Our target is a flavin reductase like domain-containing protein from Bacillota: MSRDVTYNELSAKALEILRKGAFLTTAGNNKINTMTIGWGNIGIAWQKPVFMVMVRPSRYTYELIEKSNEFTVSIPFKDMGRALGICGSKSGRELDKFAAAGLKTVAAKKISTPVIADCGLHYECKVIYKQEMIPEQLAAADQSACYPSGDYHTLYFGEIVASYIDY

Our starting design is an 88-residue minibinder: SKGLTPEEETEATIAELDLLVEVMDGQMEEMHQFVEPELIPEAREAYKKVRKEGLAVLKSGDKDAARAMIEVIRKFFLKFFGYDITPV

Computed backbone of the complex, before any changes:
């Protein structure tokens, strides 16, 4: 069971929790992957509510999101620290993260990509814009601090087509 | 760990430590997403020490040392990442 919320009704709480981690889920070719993210934006652009997420080209999520143009973000309203740690490791190709982390998925309301079951708050997103980072456009101090070895993120701006909480 | 022999308990404890070192490595690669900026220098220093000790304990295979090391890693995650990494 779930309760629909407006895109910004719980956004302050979502962004506070995001600092400790949330689940970015993507799907394609009979594969589902989730990864832990700590950065993102919730706002308005192109006359739409938007969730921006960042994915490095080196991550398995990149392959899936490029094919599907969808993603979900599940914000944990309970202590899911072990799952967040496990899903923050690189090896989505070689490890069944869902089994290792004790996670299950449930079907999304509006898109094909599922959400993390029993997590808390969910955003279902369709990608409407993406931008590979242009390193020279990032302030030098932040480039040095966050990207000492390169591997710059691609920014994915997803229209929020559903937002809701689990019971 | 219900029903495990002492040997099986040792193997499970070592496997848990091995997993936690791997998870710590992965989370530290992304620490700028999760660790408060003020804590980043301290987190880097703590990580070096904790990782070095964790690898030495894995090499030893000592169950009691591994349990102690799991607790060290749990405290590391609580302090720098703000969550408990141990099983619920």
């Amino acid at each position: 069971m779930s309760r629909d919320v407006t895109y910004n009704e719980l956004s302050a709480k979502a962004l506070e929790i995001l600092r400790k981690g949330a689940f970015l889920t993507t799907a394609g070719n009979n594969k589902i992957n989730t990864m832990t993210i700590g950065w993102g934006n919730i706002g308005i652009a192109w006359q739409k509510p938007v969730f921006m997420v960042m994915v490095r080209p080196s991550r398995y999520t990149y392959e899936l999101i490029e094919k599907s143009n969808e993603f979900t973000v599940s914000i944990p309203f309970k202590d899911m620290g072990r799952a967040l740690g496990i899903c923050g490791s690189k090896s989505g190709r070689e490890l069944d993260k869902f089994a290792a982390a004790g996670l299950k998925t449930v079907a999304a309301k509006k898109i094909s990509t599922p959400v993390i079951a029993d997590c808390g708050l969910h955003y279902e997103c369709k990608v409407i814009y993406k931008q590979e980072m242009i390193p020279e456009q990032l302030a030098a101090a932040d480039q040095s601090a966050c990207y000492p070895s390169g591997d710059y993120h691609t920014l994915y701006f997803g229209e929020i087509v559903a937002s809701y909480i689990d019971y | 760990s219900k029903g495990l022999t002492p040997e099986e308990e040792t193997e499970a404890t070592i496997a848990e430590l091995d997993l936690l070192v791997e998870v710590m490595d992965g989370q530290m690669e992304e620490m700028h997403q999760f660790v408060e900026p003020e804590l980043i220098p301290e987190a880097r220093e703590a990580y070096k020490k904790v990782r070095k000790e964790g690898l030495a304990v894995l090499k030893s295979g000592d169950k009691d040392a591994a349990r102690a090391m799991i607790e060290v890693i749990r405290k590391f995650f609580l302090k720098f990442f703000g969550y408990d990494i141990t099983p619920v």

The binder's first helix lies across the target's Gly85 and Ile86 and reaches a patch running from Thr36 to Trp39. Positive target side chains border the site, including Arg19, Arg56, Arg82 and Lys90. Every structure and binding effect here is computed, not measured. Each round edits the best design so far, which we call the parent.

We begin with Q27P+H32F+Q33M+E36Q. The binder's Gln27 rests on target Gly85, its His32 and Gln33 hydrogen-bond to target backbone, and its Glu36 pairs with Arg19. The predicted consequence is that binding worsens. Met33 still meets target Trp39, but those polar links vanish, and proline may also strain the helix.

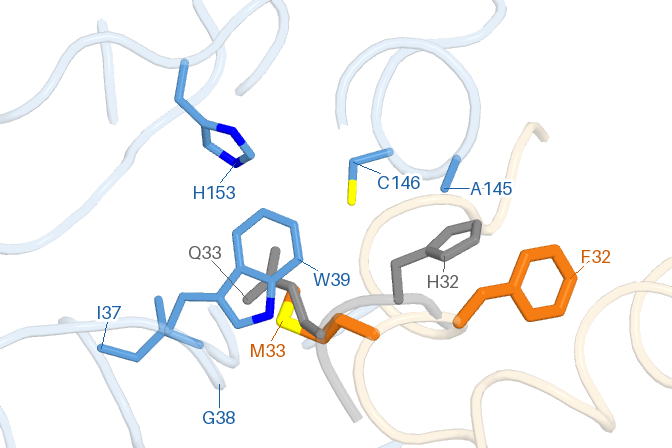
Q33M and H32F near target Gly38, Trp39 and Ala145, with old side chains gray, new ones orange and target residues blue. Here and below, any dashes link polar atoms that lie close in one sampled model; only those that persist from model to model count as bonds in the text.

Next comes E16D+H32N+D84I+I85E. The parent's Glu16 and Ile85 engage target Arg82, its Asp84 lies nearby, and its His32 bonds to Ala145. Against the parent, the modelled hold is far looser. No reliable placement emerges, so we have no new contacts to read, though disturbing several partners of Arg82 is a plausible cause.

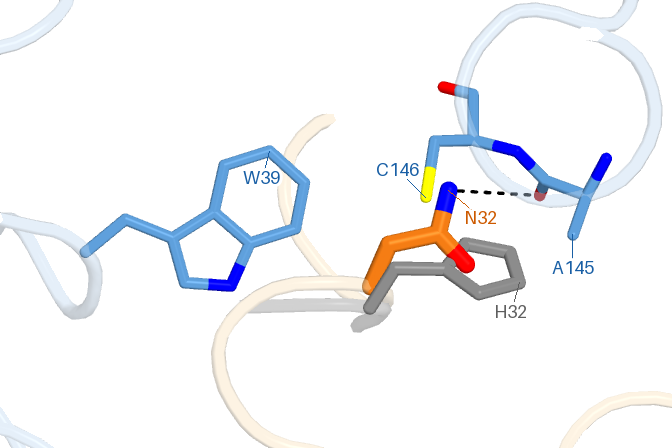
H32N beside target Trp39, Ala145 and Cys146.

Round three is Y83W, at a loop tyrosine lying against target Gly81 and Gly85. This is likely an improvement, and it becomes the parent. Trp83 keeps those contacts, adds target Thr36 and Leu84, and hydrogen-bonds to the backbone of Lys20. The larger ring probably covers more of the surface that the glycines leave open, while its NH supplies a well-placed donor.

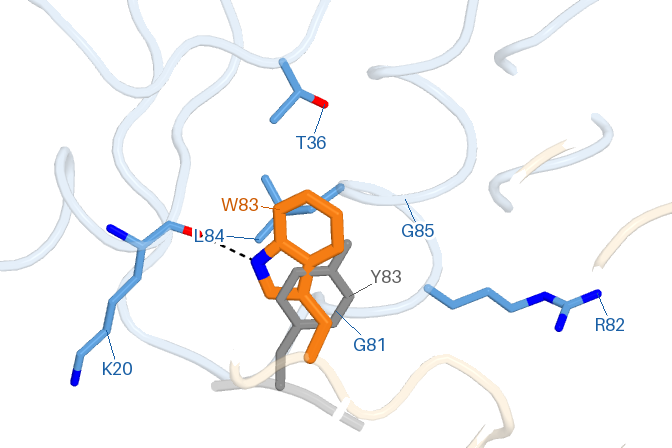
Y83W among target Lys20, Thr36, Gly81, Leu84 and Gly85.

Now take E22A+I85K. Binder Glu22 bonds to target Ser91, Gly92 and Arg93, while binder Ile85 leans on Arg82. Here computed binding worsens sharply. Both replacements lose those interactions. Alanine cannot form the salt bridge, and lysine is presumably unwelcome beside an arginine, but we cannot divide the blame.

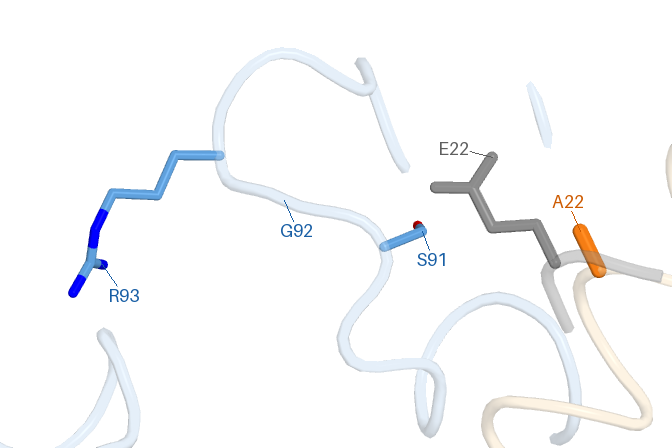
E22A opposite target Ser91, Gly92 and Arg93.

Round five is E16D+E22R+E29D+E30N. The binder's Glu16 pairs with target Arg82, its Glu22 with Arg93, and its Glu30 with Arg56 and Arg59, while its Glu29 makes little contact. The predicted hold is neither firmer nor looser, so the parent stays. Those salt bridges go, but Asp29 pairs with target Lys90 and Asn30 bonds to the backbone of target Gly88, perhaps in compensation.

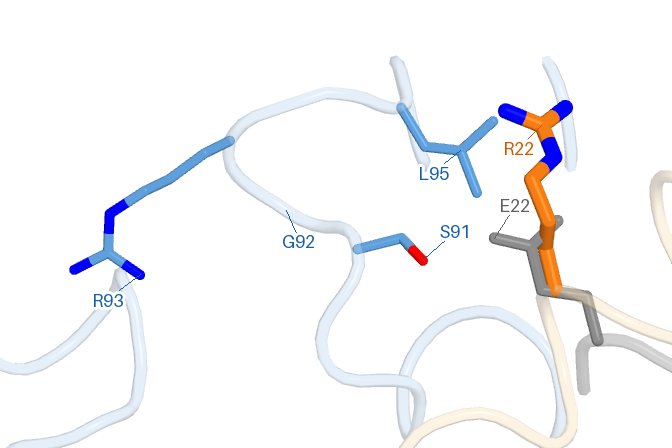
E22R near target Ser91, Arg93 and Leu95.

We turn to L19A+E22K+E30Q+P87E. In the parent, Leu19 grazes target Ile86, both glutamates pair with arginines, and Pro87 rests on target Arg82. This is likely a large setback. The complex has no dependable arrangement, so we can only suspect that losing two acids from the helix suits this positive surface poorly.

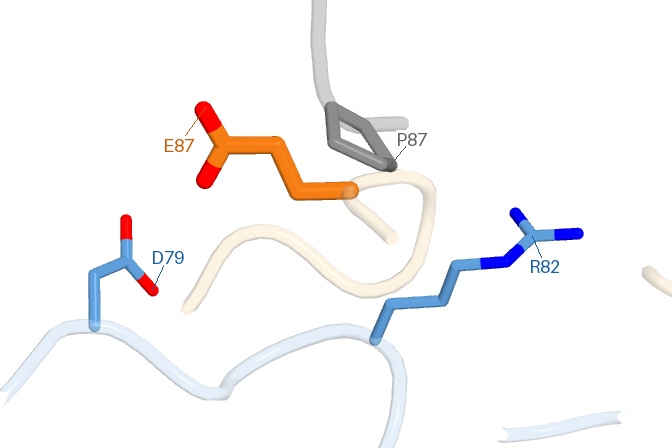
P87E near target Asp79 and Arg82, with the variant superimposed on the parent's pose.

Round seven brings Q27E+E29L+H32Y+Q33L. Binder Gln27, His32 and Gln33 all hydrogen-bond to target backbone, while Glu29 is peripheral. The effect, as modelled, is weaker binding. Glu27 and Tyr32 find new hydrogen bonds, but Leu33 only sits against target Trp39. Leucine may fit too poorly to repay the bonds lost, although nothing isolates it.

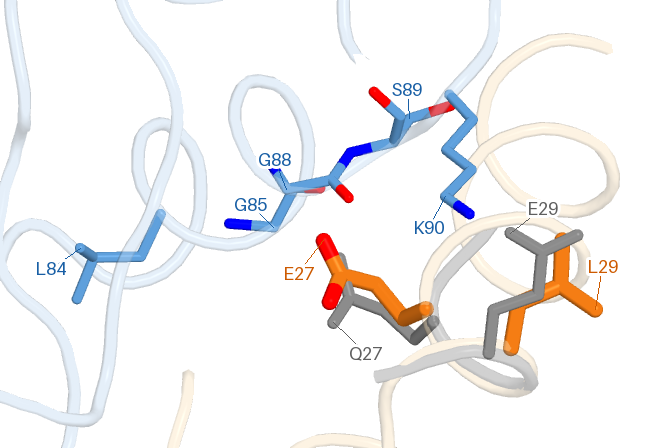
Q27E and E29L near target Gly85, Gly88, Ser89 and Lys90.

Consider E22D+H32Y+E36D+T86E. The binder's Glu22 and Glu36 reach target Arg93 and Arg19, its His32 lies on Trp39, and its Thr86 brushes Arg82. Compared with the parent, the expected grip is much looser. Asp22 switches to target Lys90, while Tyr32 and Asp36 make no lasting contact. Shorter acids may lack the reach. Notice, too, that Tyr32 did engage last round, so its contacts depend on context.

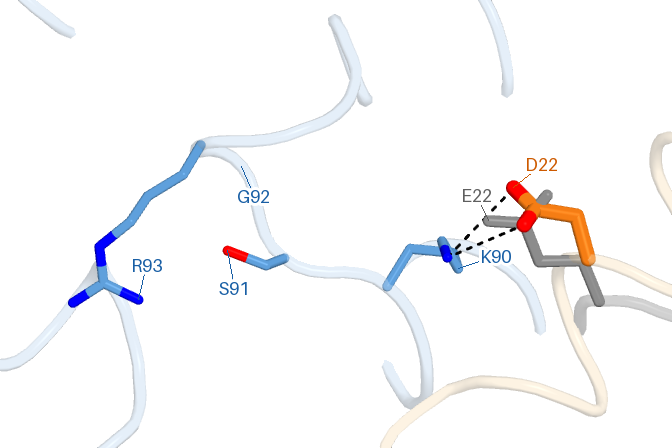
E22D beside target Lys90, Ser91 and Arg93.

Round nine is L20H+E36R. Binder Leu20 skims target Arg82, and binder Glu36 pairs with Arg19. This is likely a wash, and we keep the parent. His20 remains marginal and Arg36 finds no stable partner. Since even a charge reversal is tolerated, the bridge to Arg19 probably contributes little.

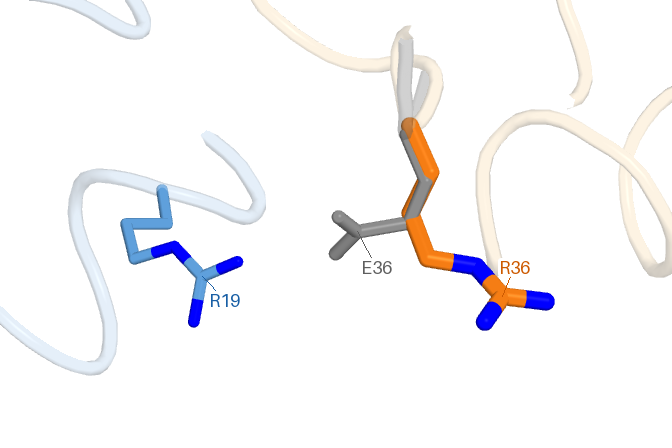
E36R with target Arg19.

Next is D18Q+L20E+Q27S+I85D. The parent's Asp18 pairs with target Arg93, its Gln27 bonds to Gly85 and Gly88, and its Ile85 holds Arg82, with its Leu20 nearby. Predicted binding declines. Glu20 gains a bridge to Arg82, but Gln18 and Asp85 disengage and Ser27 hardly reaches the target. One new charge pair apparently cannot cover those losses.

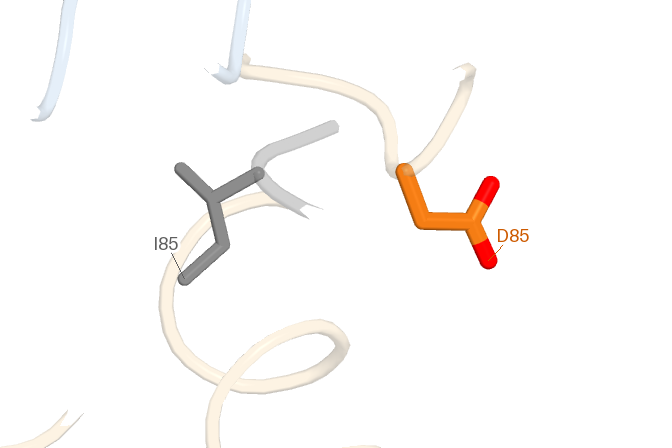
I85D, with the parent superimposed on the new pose and no target residue close enough to draw.

Round eleven is G26L+D84E. Binder Gly26 lightly meets target Gly88 through Lys90, and binder Asp84 shares a backbone hydrogen bond with Arg82, near the target's similarly charged Asp79. The computed hold is looser than the parent's. Leu26 adds little, Glu84 keeps the unfavorable charge pairing, and binder Ile85 and Pro87 each lose an interaction with Arg82. The added bulk may shift the fit.

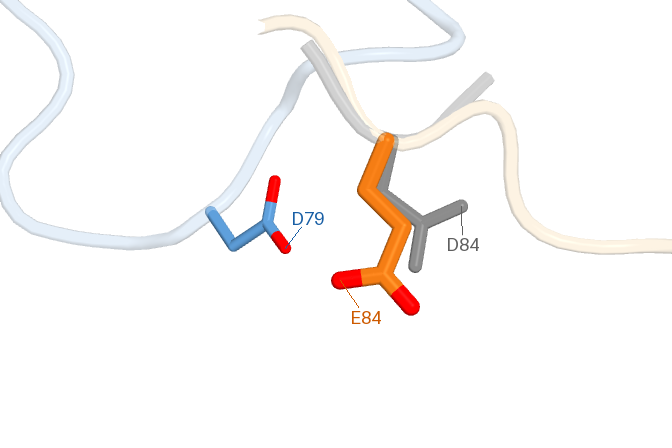
D84E beside target Asp79.

Now we have Q27M+I85L. Binder Gln27 bonds to the backbone of target Gly85 and Gly88, and binder Ile85 lies along Arg82. The pair is likely an improvement, and we carry both forward. Met27 settles against Gly88, while Leu85 preserves the packing and backbone bond with Arg82. A flexible nonpolar chain may suit the exposed glycine, though either edit could be responsible.

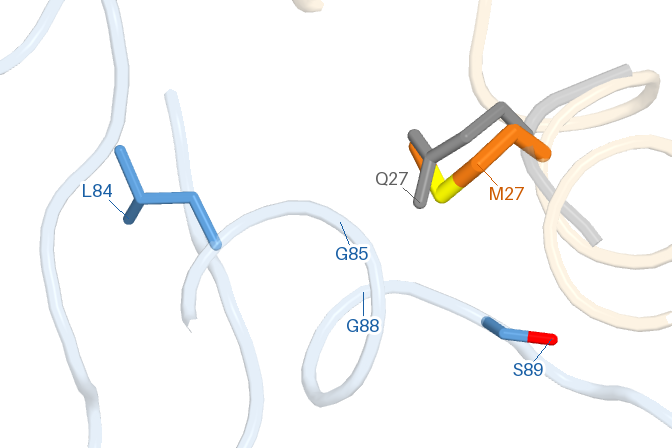
Q27M over target Leu84, Gly85, Gly88 and Ser89.

Round thirteen is E16G, at the glutamate paired with target Arg82. The predicted result is far weaker binding. Gly16 has no persistent contact. This lone edit suggests that the salt bridge matters, but glycine also destabilizes helices. Round five lost the same bridge without a net cost, so both effects may contribute.

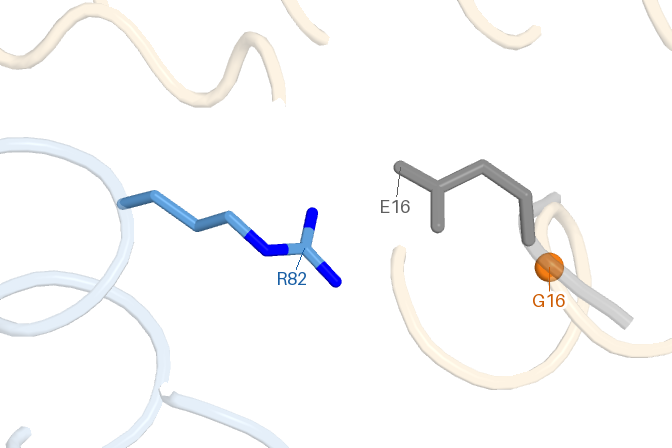
E16G opposite target Arg82.

Then comes D18Q+E22D+H32V+Q33I. The binder's Asp18 is now free of the target, its Glu22 pairs with Arg93, and its His32 and Gln33 touch Trp39 while bonding to target backbone. The modelled hold is firmer, giving us a new parent. Val32 covers target Trp39 and Cys146, and Ile33 covers target Gly38 and Trp39, whereas Gln18 and Asp22 make little or no contact. The branched nonpolar pair seems the likeliest explanation, although neither is tested alone.

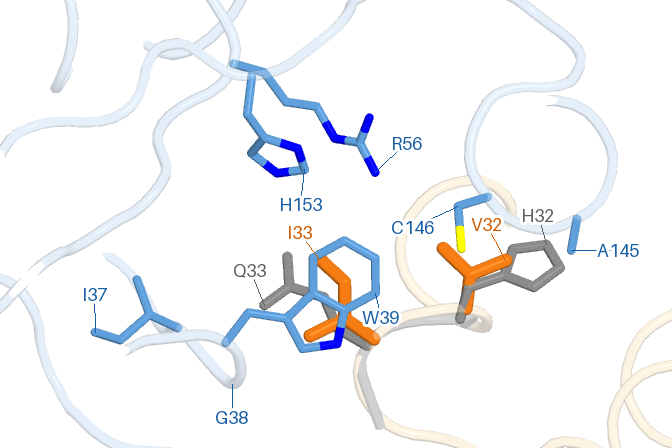
Q33I and H32V near target Gly38, Trp39 and Cys146.

Round fifteen is D22Y+E30Y+W83L+P87W. The binder's Asp22 brushes target Ser89, its Glu30 pairs with Arg56, its Trp83 spans Lys20 and Gly85, and its Pro87 meets Arg82. This is likely a major setback. Both tyrosines gain contacts and Trp87 stays on Arg82, but the Arg56 bridge goes and Leu83 retains only target Leu84. Losing the broad ring at 83 plausibly costs much, consistent with round three.

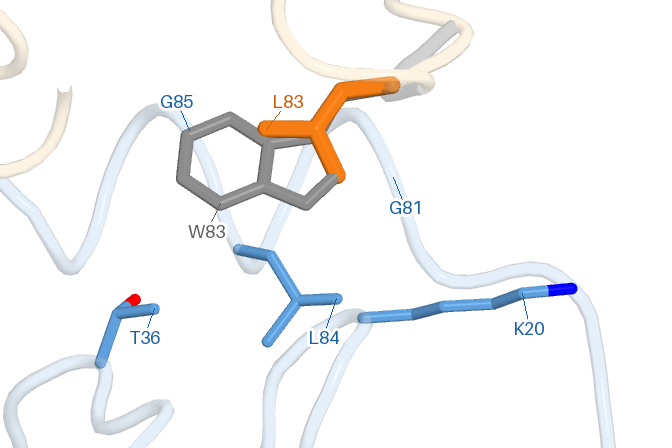
W83L among target Lys20, Thr36, Gly81, Leu84 and Gly85.

The best design overall comes from round fourteen and carries D18Q+E22D+Q27M+H32V+Q33I+Y83W+I85L. It is predicted to bind far better than the start, with a confidently modelled interface: SKGLTPEEETEATIAELQLLVDVMDGMMEEMVIFVEPELIPEAREAYKKVRKEGLAVLKSGDKDAARAMIEVIRKFFLKFFGWDLTPV

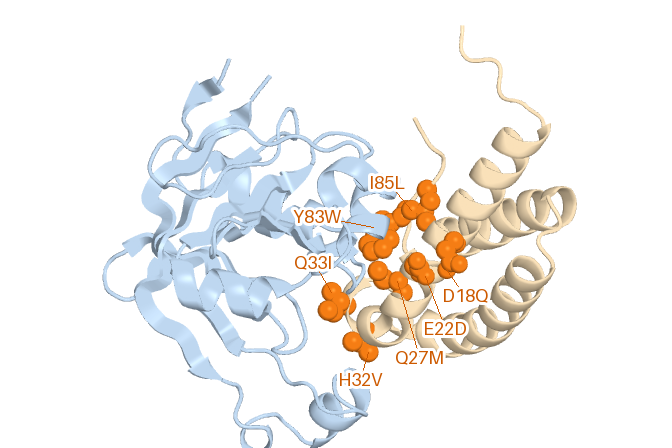
The final complex, with the target pale blue, the binder pale orange and side chains that differ from the start as orange spheres.

So what does this target want? The predictions favor tryptophan at binder position 83, the only gain traced to a single edit. They also favor nonpolar side chains along the helix: Met27 on target Gly88, and Val32 and Ile33 around target Trp39, alongside the binder's unedited Val23 and Phe34. Shape seems to matter, since variants with methionine or leucine at 33, or phenylalanine or tyrosine at 32, fare worse, albeit alongside other edits.

Around target Arg82, the predictions favor the binder's Glu16, an aliphatic residue at 85 and the retained Pro87. Binder Glu30 keeps its bridge to Arg56, while the bridges from binder positions 18, 22 and 36 appear dispensable. The things to avoid are glycine at 16 and, on the weaker evidence of combined edits, a charge at 85, proline or serine at 27, bulk at 26 and a smaller side chain at 83.